# A nanobody at the edge of a galectin sheet

The starting design is a 118-residue nanobody that lays its CDR2 alongside a strand of its target, a galectin.

Target sequence: MRIRGVVSEKAGRFHVNLLCSEEKDADNALHFNPRLDQSVVVFNTKKGGAWGKEERGRGNPFHHGQPFEVFLIATEKGFKAVIGDAEHHHFLYRIQPEHVRVMEVGGDLQLESVKIF

Starting nanobody: EVQLVESGGGLVQPGGSLTLSCAASGFTFSKYYMAWYRQAPGKKRELVAAIGTGGFKFYMDSVKGRFTISRDNAKNSVYLQMNSLRAEDTAVYYCARLNRRDPAGISWGQGTLVTVSS

Numbering is sequential along each chain, without an antibody scheme. Binder Lys57, Tyr59 and Asp61 pair backbone to backbone with target Arg101, Met103 and Val105, while binder Phe56 and Phe58 cover mostly hydrophobic surface nearby. All structures and outcomes here are computed, not measured in an assay.

## The CDR2 strand

Binder Tyr59 hydrogen-bonds to target Glu22 and rests against it and Val102. How does Tyr59 to Leu compare with the baseline, our best design so far?

Prediction: It probably falls far short. No reliable pose emerges, suggesting that leucine cannot replace the ring.

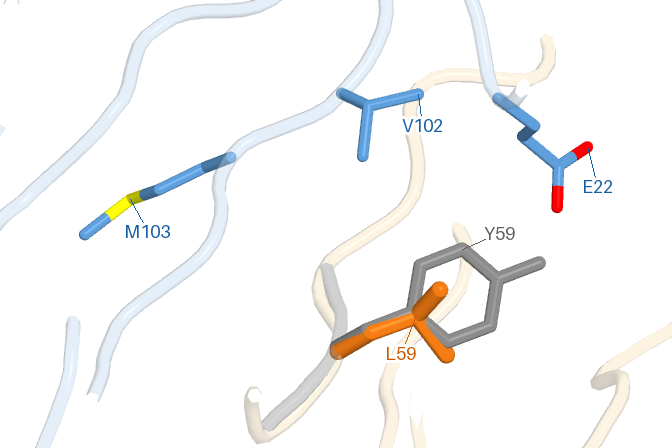
Tyr59 to Leu, old side chain gray and new orange, with target Glu22, Val102 and Met103 in blue. These views use one predicted model apiece and draw its polar contacts as dashes; only those that persist from model to model count as bonds in the text.

Binder Phe58 covers target Met103, Val105, Leu111 and Val114. Does binding drop with Phe58 to Tyr plus Tyr59 to Ser?

Prediction: Yes, steeply, and the complex becomes uncertain. Burying a hydroxyl at 58 or removing the ring at 59 could each be costly.

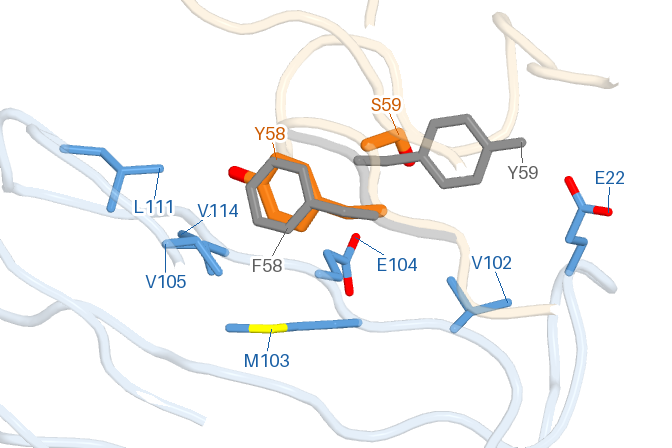
Phe58 to Tyr and Tyr59 to Ser, overlaid on the earlier pose near target Glu22 and Val105.

Binder Lys57 forms a salt bridge with target Glu22, and binder Arg101 grazes target Lys115. Would Lys57 to Met with Arg101 to Asn strengthen binding?

Prediction: No, it would weaken greatly, leaving no dependable pose. The salt bridge may matter, though neither mutation is tested alone.

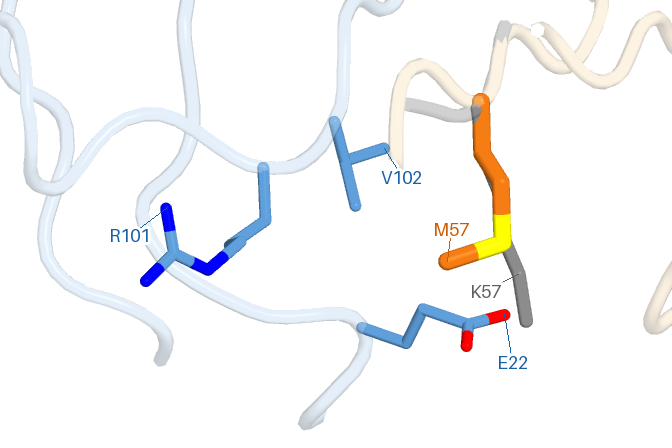
Lys57 to Met, overlaid on the earlier pose near target Glu22, Arg101 and Val102.

What does Phe58 to Met do on the hydrophobic patch around target Val105?

Prediction: It probably matches the baseline, which stays unchanged. Methionine keeps target Met103, Val105 and Leu111 but misses Val114, so a flexible nonpolar chain appears sufficient.

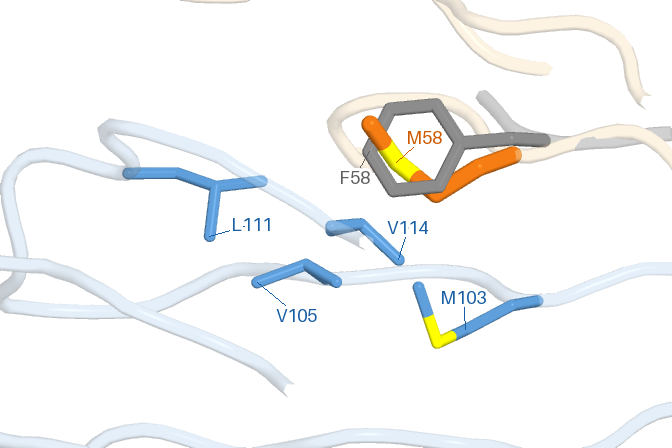
Phe58 to Met with target Met103, Val105, Leu111 and Val114.

## Around target Ile116

Binder Phe56 touches target Arg101, Val102, Met103 and Ile116, while binder Arg100 has a backbone hydrogen bond to target Lys115. Does binding fall with Phe56 to Trp and Arg100 to Leu?

Prediction: Yes, sharply. The candidate cannot be placed reliably. Tryptophan may be too bulky, but the second mutation clouds that reading.

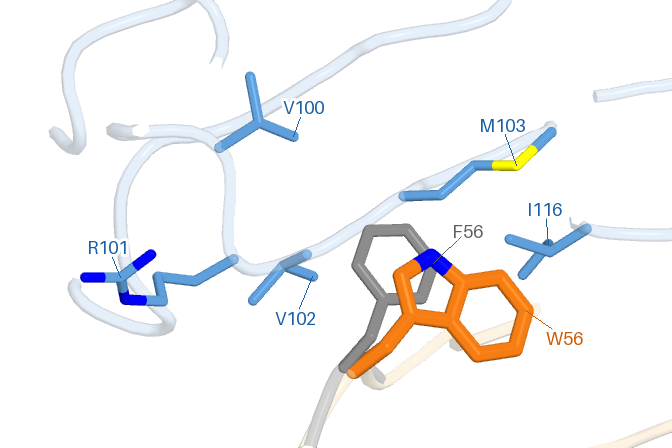
Phe56 to Trp, overlaid on the earlier pose near target Met103 and Ile116.

Binder Tyr33, in CDR1, leans on target Ile116. Would Tyr33 to Asn tighten binding?

Prediction: Yes, and this becomes the baseline. Asn33 hydrogen-bonds to the Ile116 backbone, binder Leu47 gains target Val114, and Phe56 gains target Met1 and Val100. The smaller amide may let the surfaces settle closer.

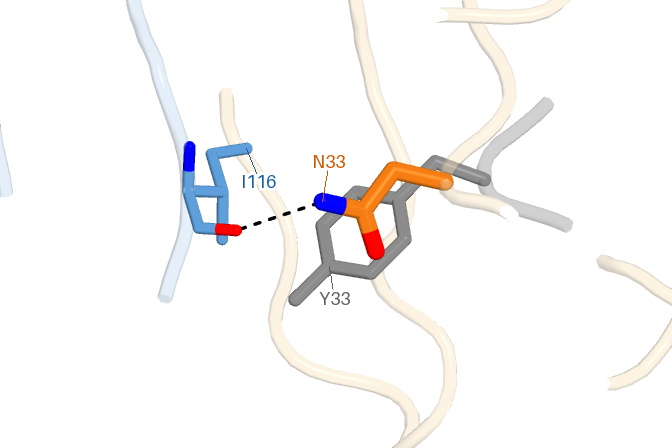
Tyr33 to Asn beside target Ile116.

Phe56 now has that wider footprint, and binder Arg101 still brushes target Lys115. How does Phe56 to His with Arg101 to Leu fare?

Prediction: It probably underperforms. His56 hydrogen-bonds to the backbone of target Val100 but loses Met1, Val102 and Ile116, while binder Leu101 remains peripheral. Lost nonpolar contact is a plausible cause.

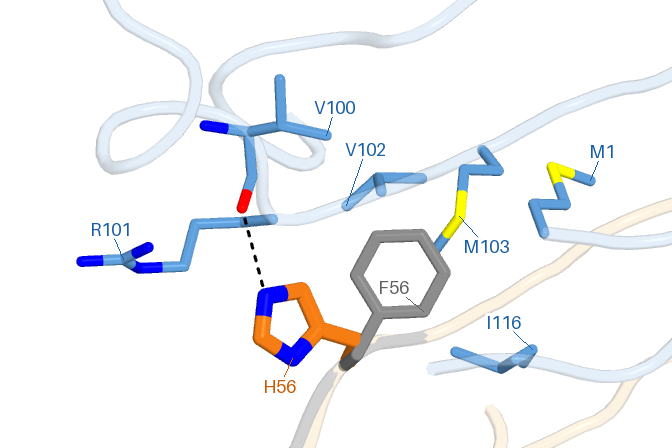
Phe56 to His with target Met1, Val100, Met103 and Ile116.

Asn33 holds the target backbone, and Phe58 covers the hydrophobic patch. Does binding suffer with Asn33 to Arg and Phe58 to Ser?

Prediction: Yes, severely, with no trustworthy pose. Arginine may crowd its site, and serine may leave the patch bare.

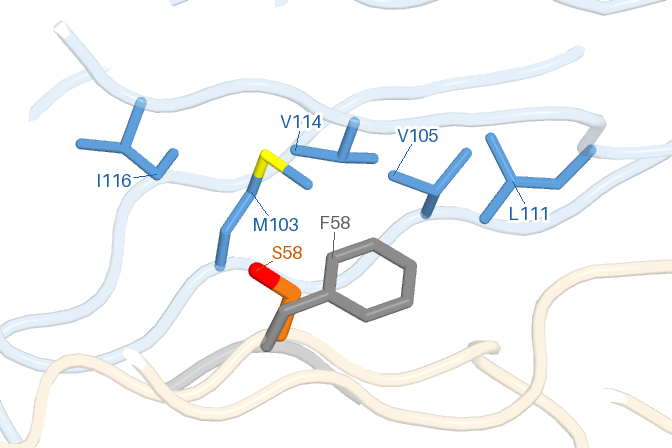
Phe58 to Ser with target Met103, Val105, Leu111 and Val114.

## The hydrophobic patch and its neighbors

The binder's rings at 56 and 58 both touch target Met103. Would Phe56 to Leu with Phe58 to Met bind more strongly?

Prediction: Yes, and both mutations join the baseline. Leu56 contacts target Val100, Arg101, Val102 and Ile116; Met58 contacts Met103, Val105 and Val114; and binder Met60 gains Val105. Slimmer nonpolar chains may fit better together.

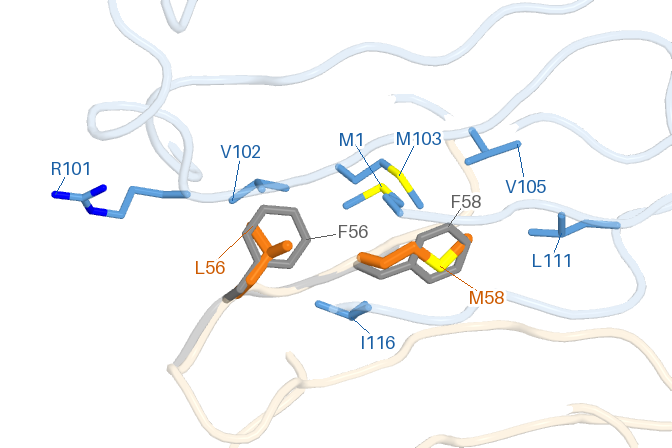
Phe56 to Leu and Phe58 to Met with target Met103, Val105 and Ile116.

Tyr59 still touches target Glu22 and Val102. What is the effect of Tyr59 to Lys?

Prediction: It probably trails the baseline. Lysine keeps the backbone pairing and forms a salt bridge with Glu22 but loses Val102. Charge apparently cannot repay the ring's packing.

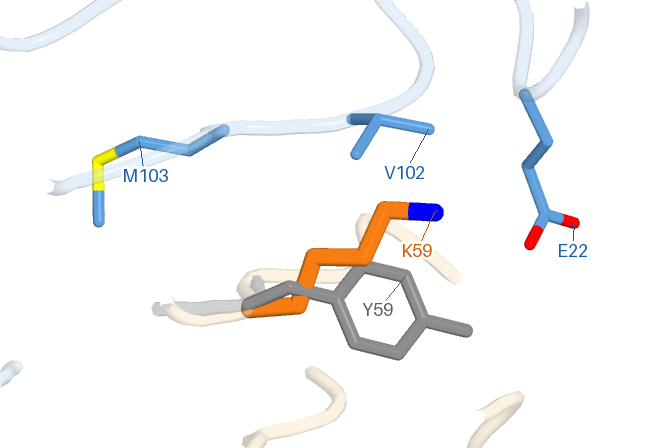
Tyr59 to Lys with target Glu22, Val102 and Met103.

Met58 lies on the patch, and Tyr59 against target Glu22. Does binding drop with Met58 to Glu and Tyr59 to Leu?

Prediction: Yes, heavily, and no clear pose forms. Leu59 has already fared badly alone, and a charge on the patch probably adds a penalty.

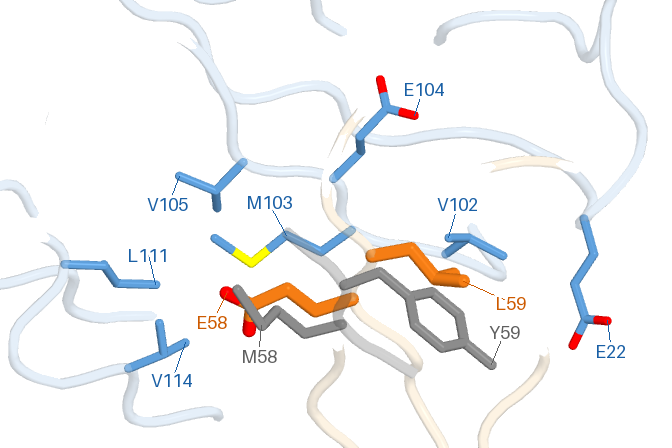
Met58 to Glu and Tyr59 to Leu with target Glu22, Met103 and Val105.

Binder Phe29 has no stable target contact, whereas Asn33 bonds to target Ile116. Would Phe29 to Val with Asn33 to Tyr improve binding?

Prediction: No, it would weaken. Tyr33 both touches Ile116 and bonds to its backbone, and Val29 stays off the target, so the contacts do not explain the loss.

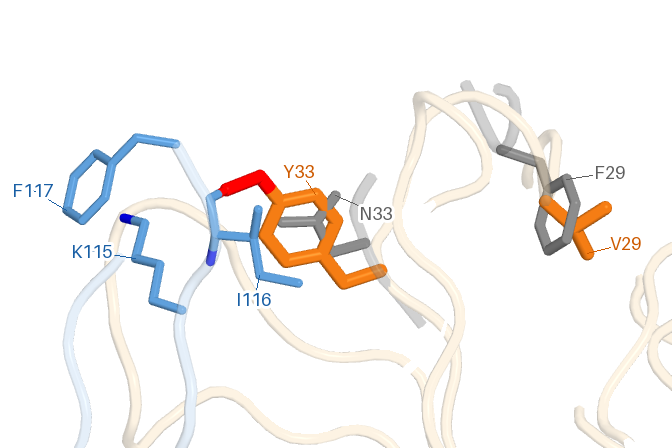
Asn33 to Tyr and Phe29 to Val with target Lys115, Ile116 and Phe117.

Met58 sits among target Met103, Val105 and Val114. How does Met58 to Trp compare?

Prediction: It probably does far worse. No convincing pose appears, perhaps because the double ring is too large.

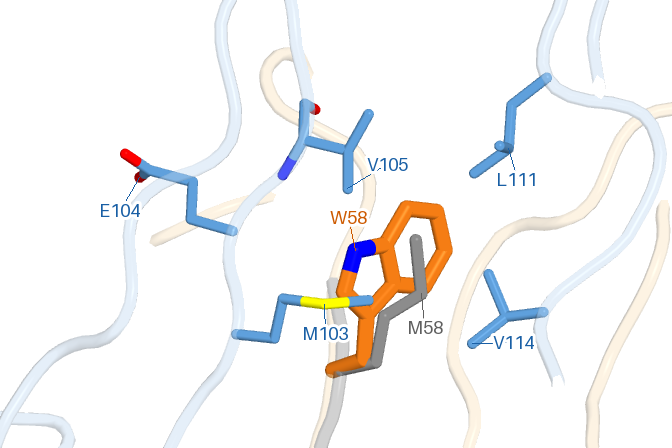
Met58 to Trp, overlaid on the earlier pose near target Met103, Val105 and Val114.

Tyr59 and Arg100 hydrogen-bond to target Glu22 and Lys115, respectively. Does binding decline with Tyr59 to Phe and Arg100 to Val?

Prediction: No, it holds about steady, and the baseline stands. Phe59 still rests on Glu22 and Val102, binder Thr68 gains a hydrogen bond to Glu22, and binder Val100 only skims Lys115. The ring seems to matter more than its hydroxyl.

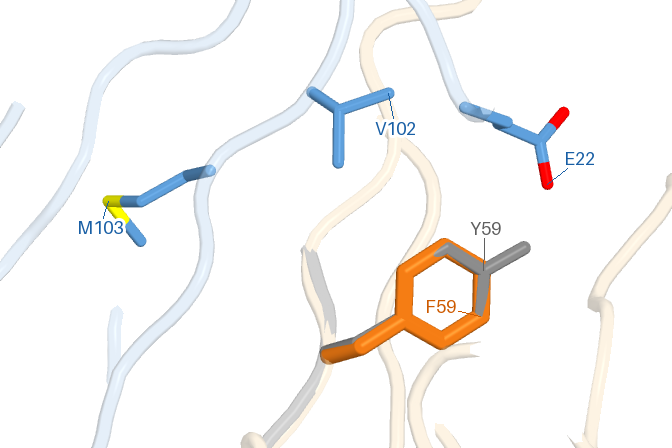
Tyr59 to Phe with target Glu22, Val102 and Met103.

Met58 occupies the patch, while binder Pro103 touches target Arg2. Would Met58 to Tyr with Pro103 to Ser strengthen binding?

Prediction: No, it would weaken greatly. Tyr58 covers the patch, and binder Asp102 gains salt bridges to target Arg2 and Arg4. However, Ser103 loses steady contact and binder Met60 leaves target Val105 and Leu111, so either mutation may disturb the packing.

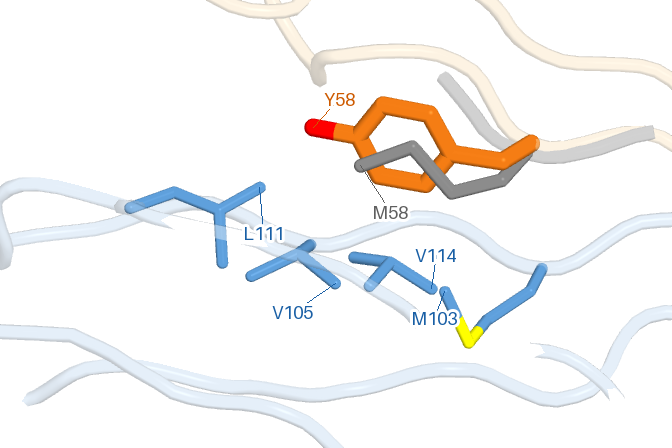
Met58 to Tyr with target Met103, Val105, Leu111 and Val114.

What happens with Tyr59 to Asp, where the ring meets target Glu22 and Val102?

Prediction: It probably lands far below the baseline, without a settled pose. Aspartate lacks the ring and likely repels Glu22.

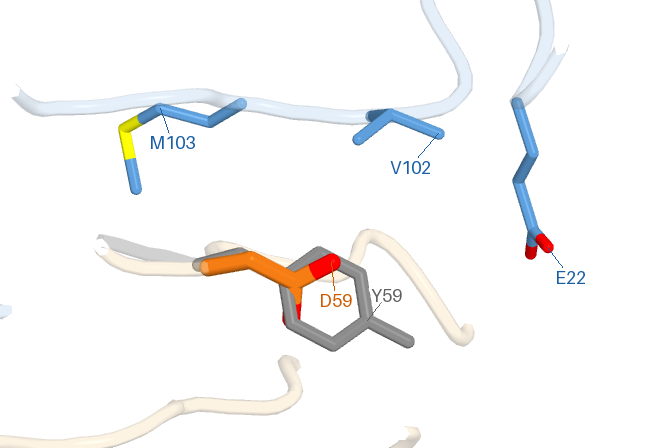
Tyr59 to Asp with target Glu22, Val102 and Met103.

## Target Lys115 and Ile116

In CDR3, Arg100 bonds to target Lys115, while binder Arg101 has no lasting contact. Does binding drop with Arg100 to Tyr and Arg101 to Asp?

Prediction: No, it climbs, and both are carried forward. Tyr100 lies against Lys115, while Asp101 has no steady partner. Less positive charge may suit a surface bearing target Arg2, Arg4 and Lys115, though the two contributions cannot be separated.

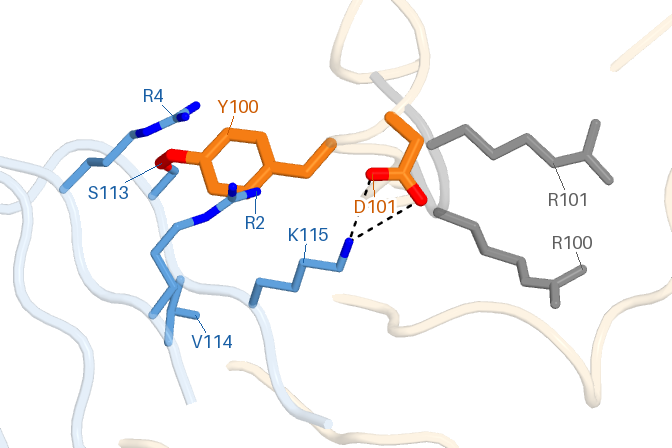
Arg100 to Tyr and Arg101 to Asp, the old binder overlaid on the new pose, near target Arg2, Arg4 and Lys115.

Binder Gly52 just reaches target Ile116. Would Gly52 to Asp make binding stronger?

Prediction: No, it would be much weaker. Asp52 also hardly meets Ile116, while Asn33 loses its hydrogen bond, Leu47 loses target Ser113, and Leu56 loses target Met1. A charged side chain here may push its neighbors out of place.

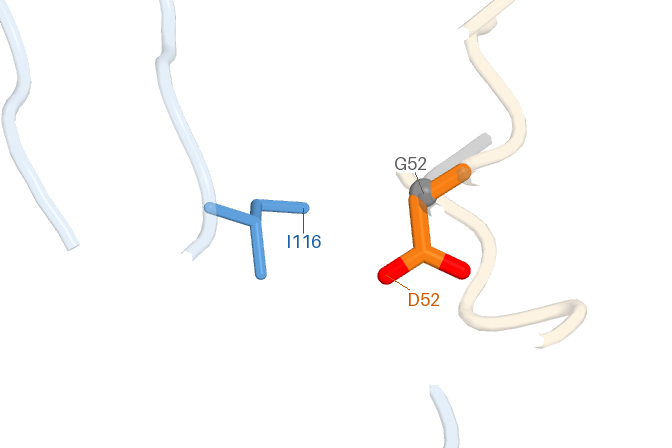
Gly52 to Asp beside target Ile116.

## The whole interface

The best design carries Tyr33 to Asn, Phe56 to Leu, Phe58 to Met, Arg100 to Tyr and Arg101 to Asp. It is predicted to bind far better than the start, with a confidently modelled interface.

Final nanobody: EVQLVESGGGLVQPGGSLTLSCAASGFTFSKYNMAWYRQAPGKKRELVAAIGTGGLKMYMDSVKGRFTISRDNAKNSVYLQMNSLRAEDTAVYYCARLNYDDPAGISWGQGTLVTVSS

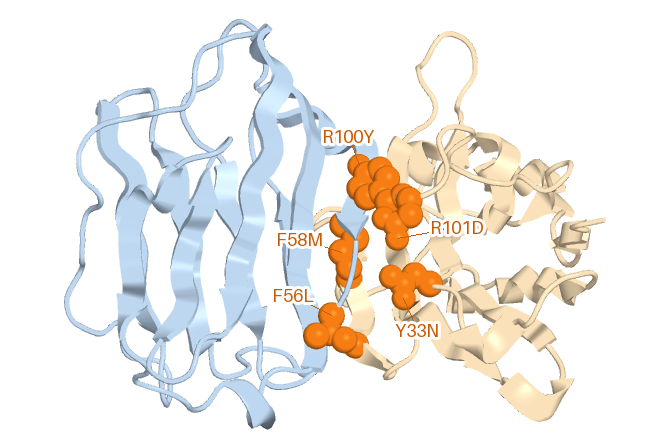
The final complex, with the target pale blue, the binder pale orange and the mutated side chains as orange spheres.

The predictions favor a binder that pairs its backbone with the target strand through positions 57, 59 and 61, keeping Lys57 beside target Glu22 and an aromatic ring at 59. They favor moderately sized nonpolar chains at 56 and 58, a small hydrogen-bonding amide at 33, and Tyr100 with Asp101 in a less positive CDR3.

They argue against nonaromatic residues at 59, tryptophan at 58 and aspartate at 52. Polar residues at 58 also look unfavorable, although that evidence comes only from paired mutations.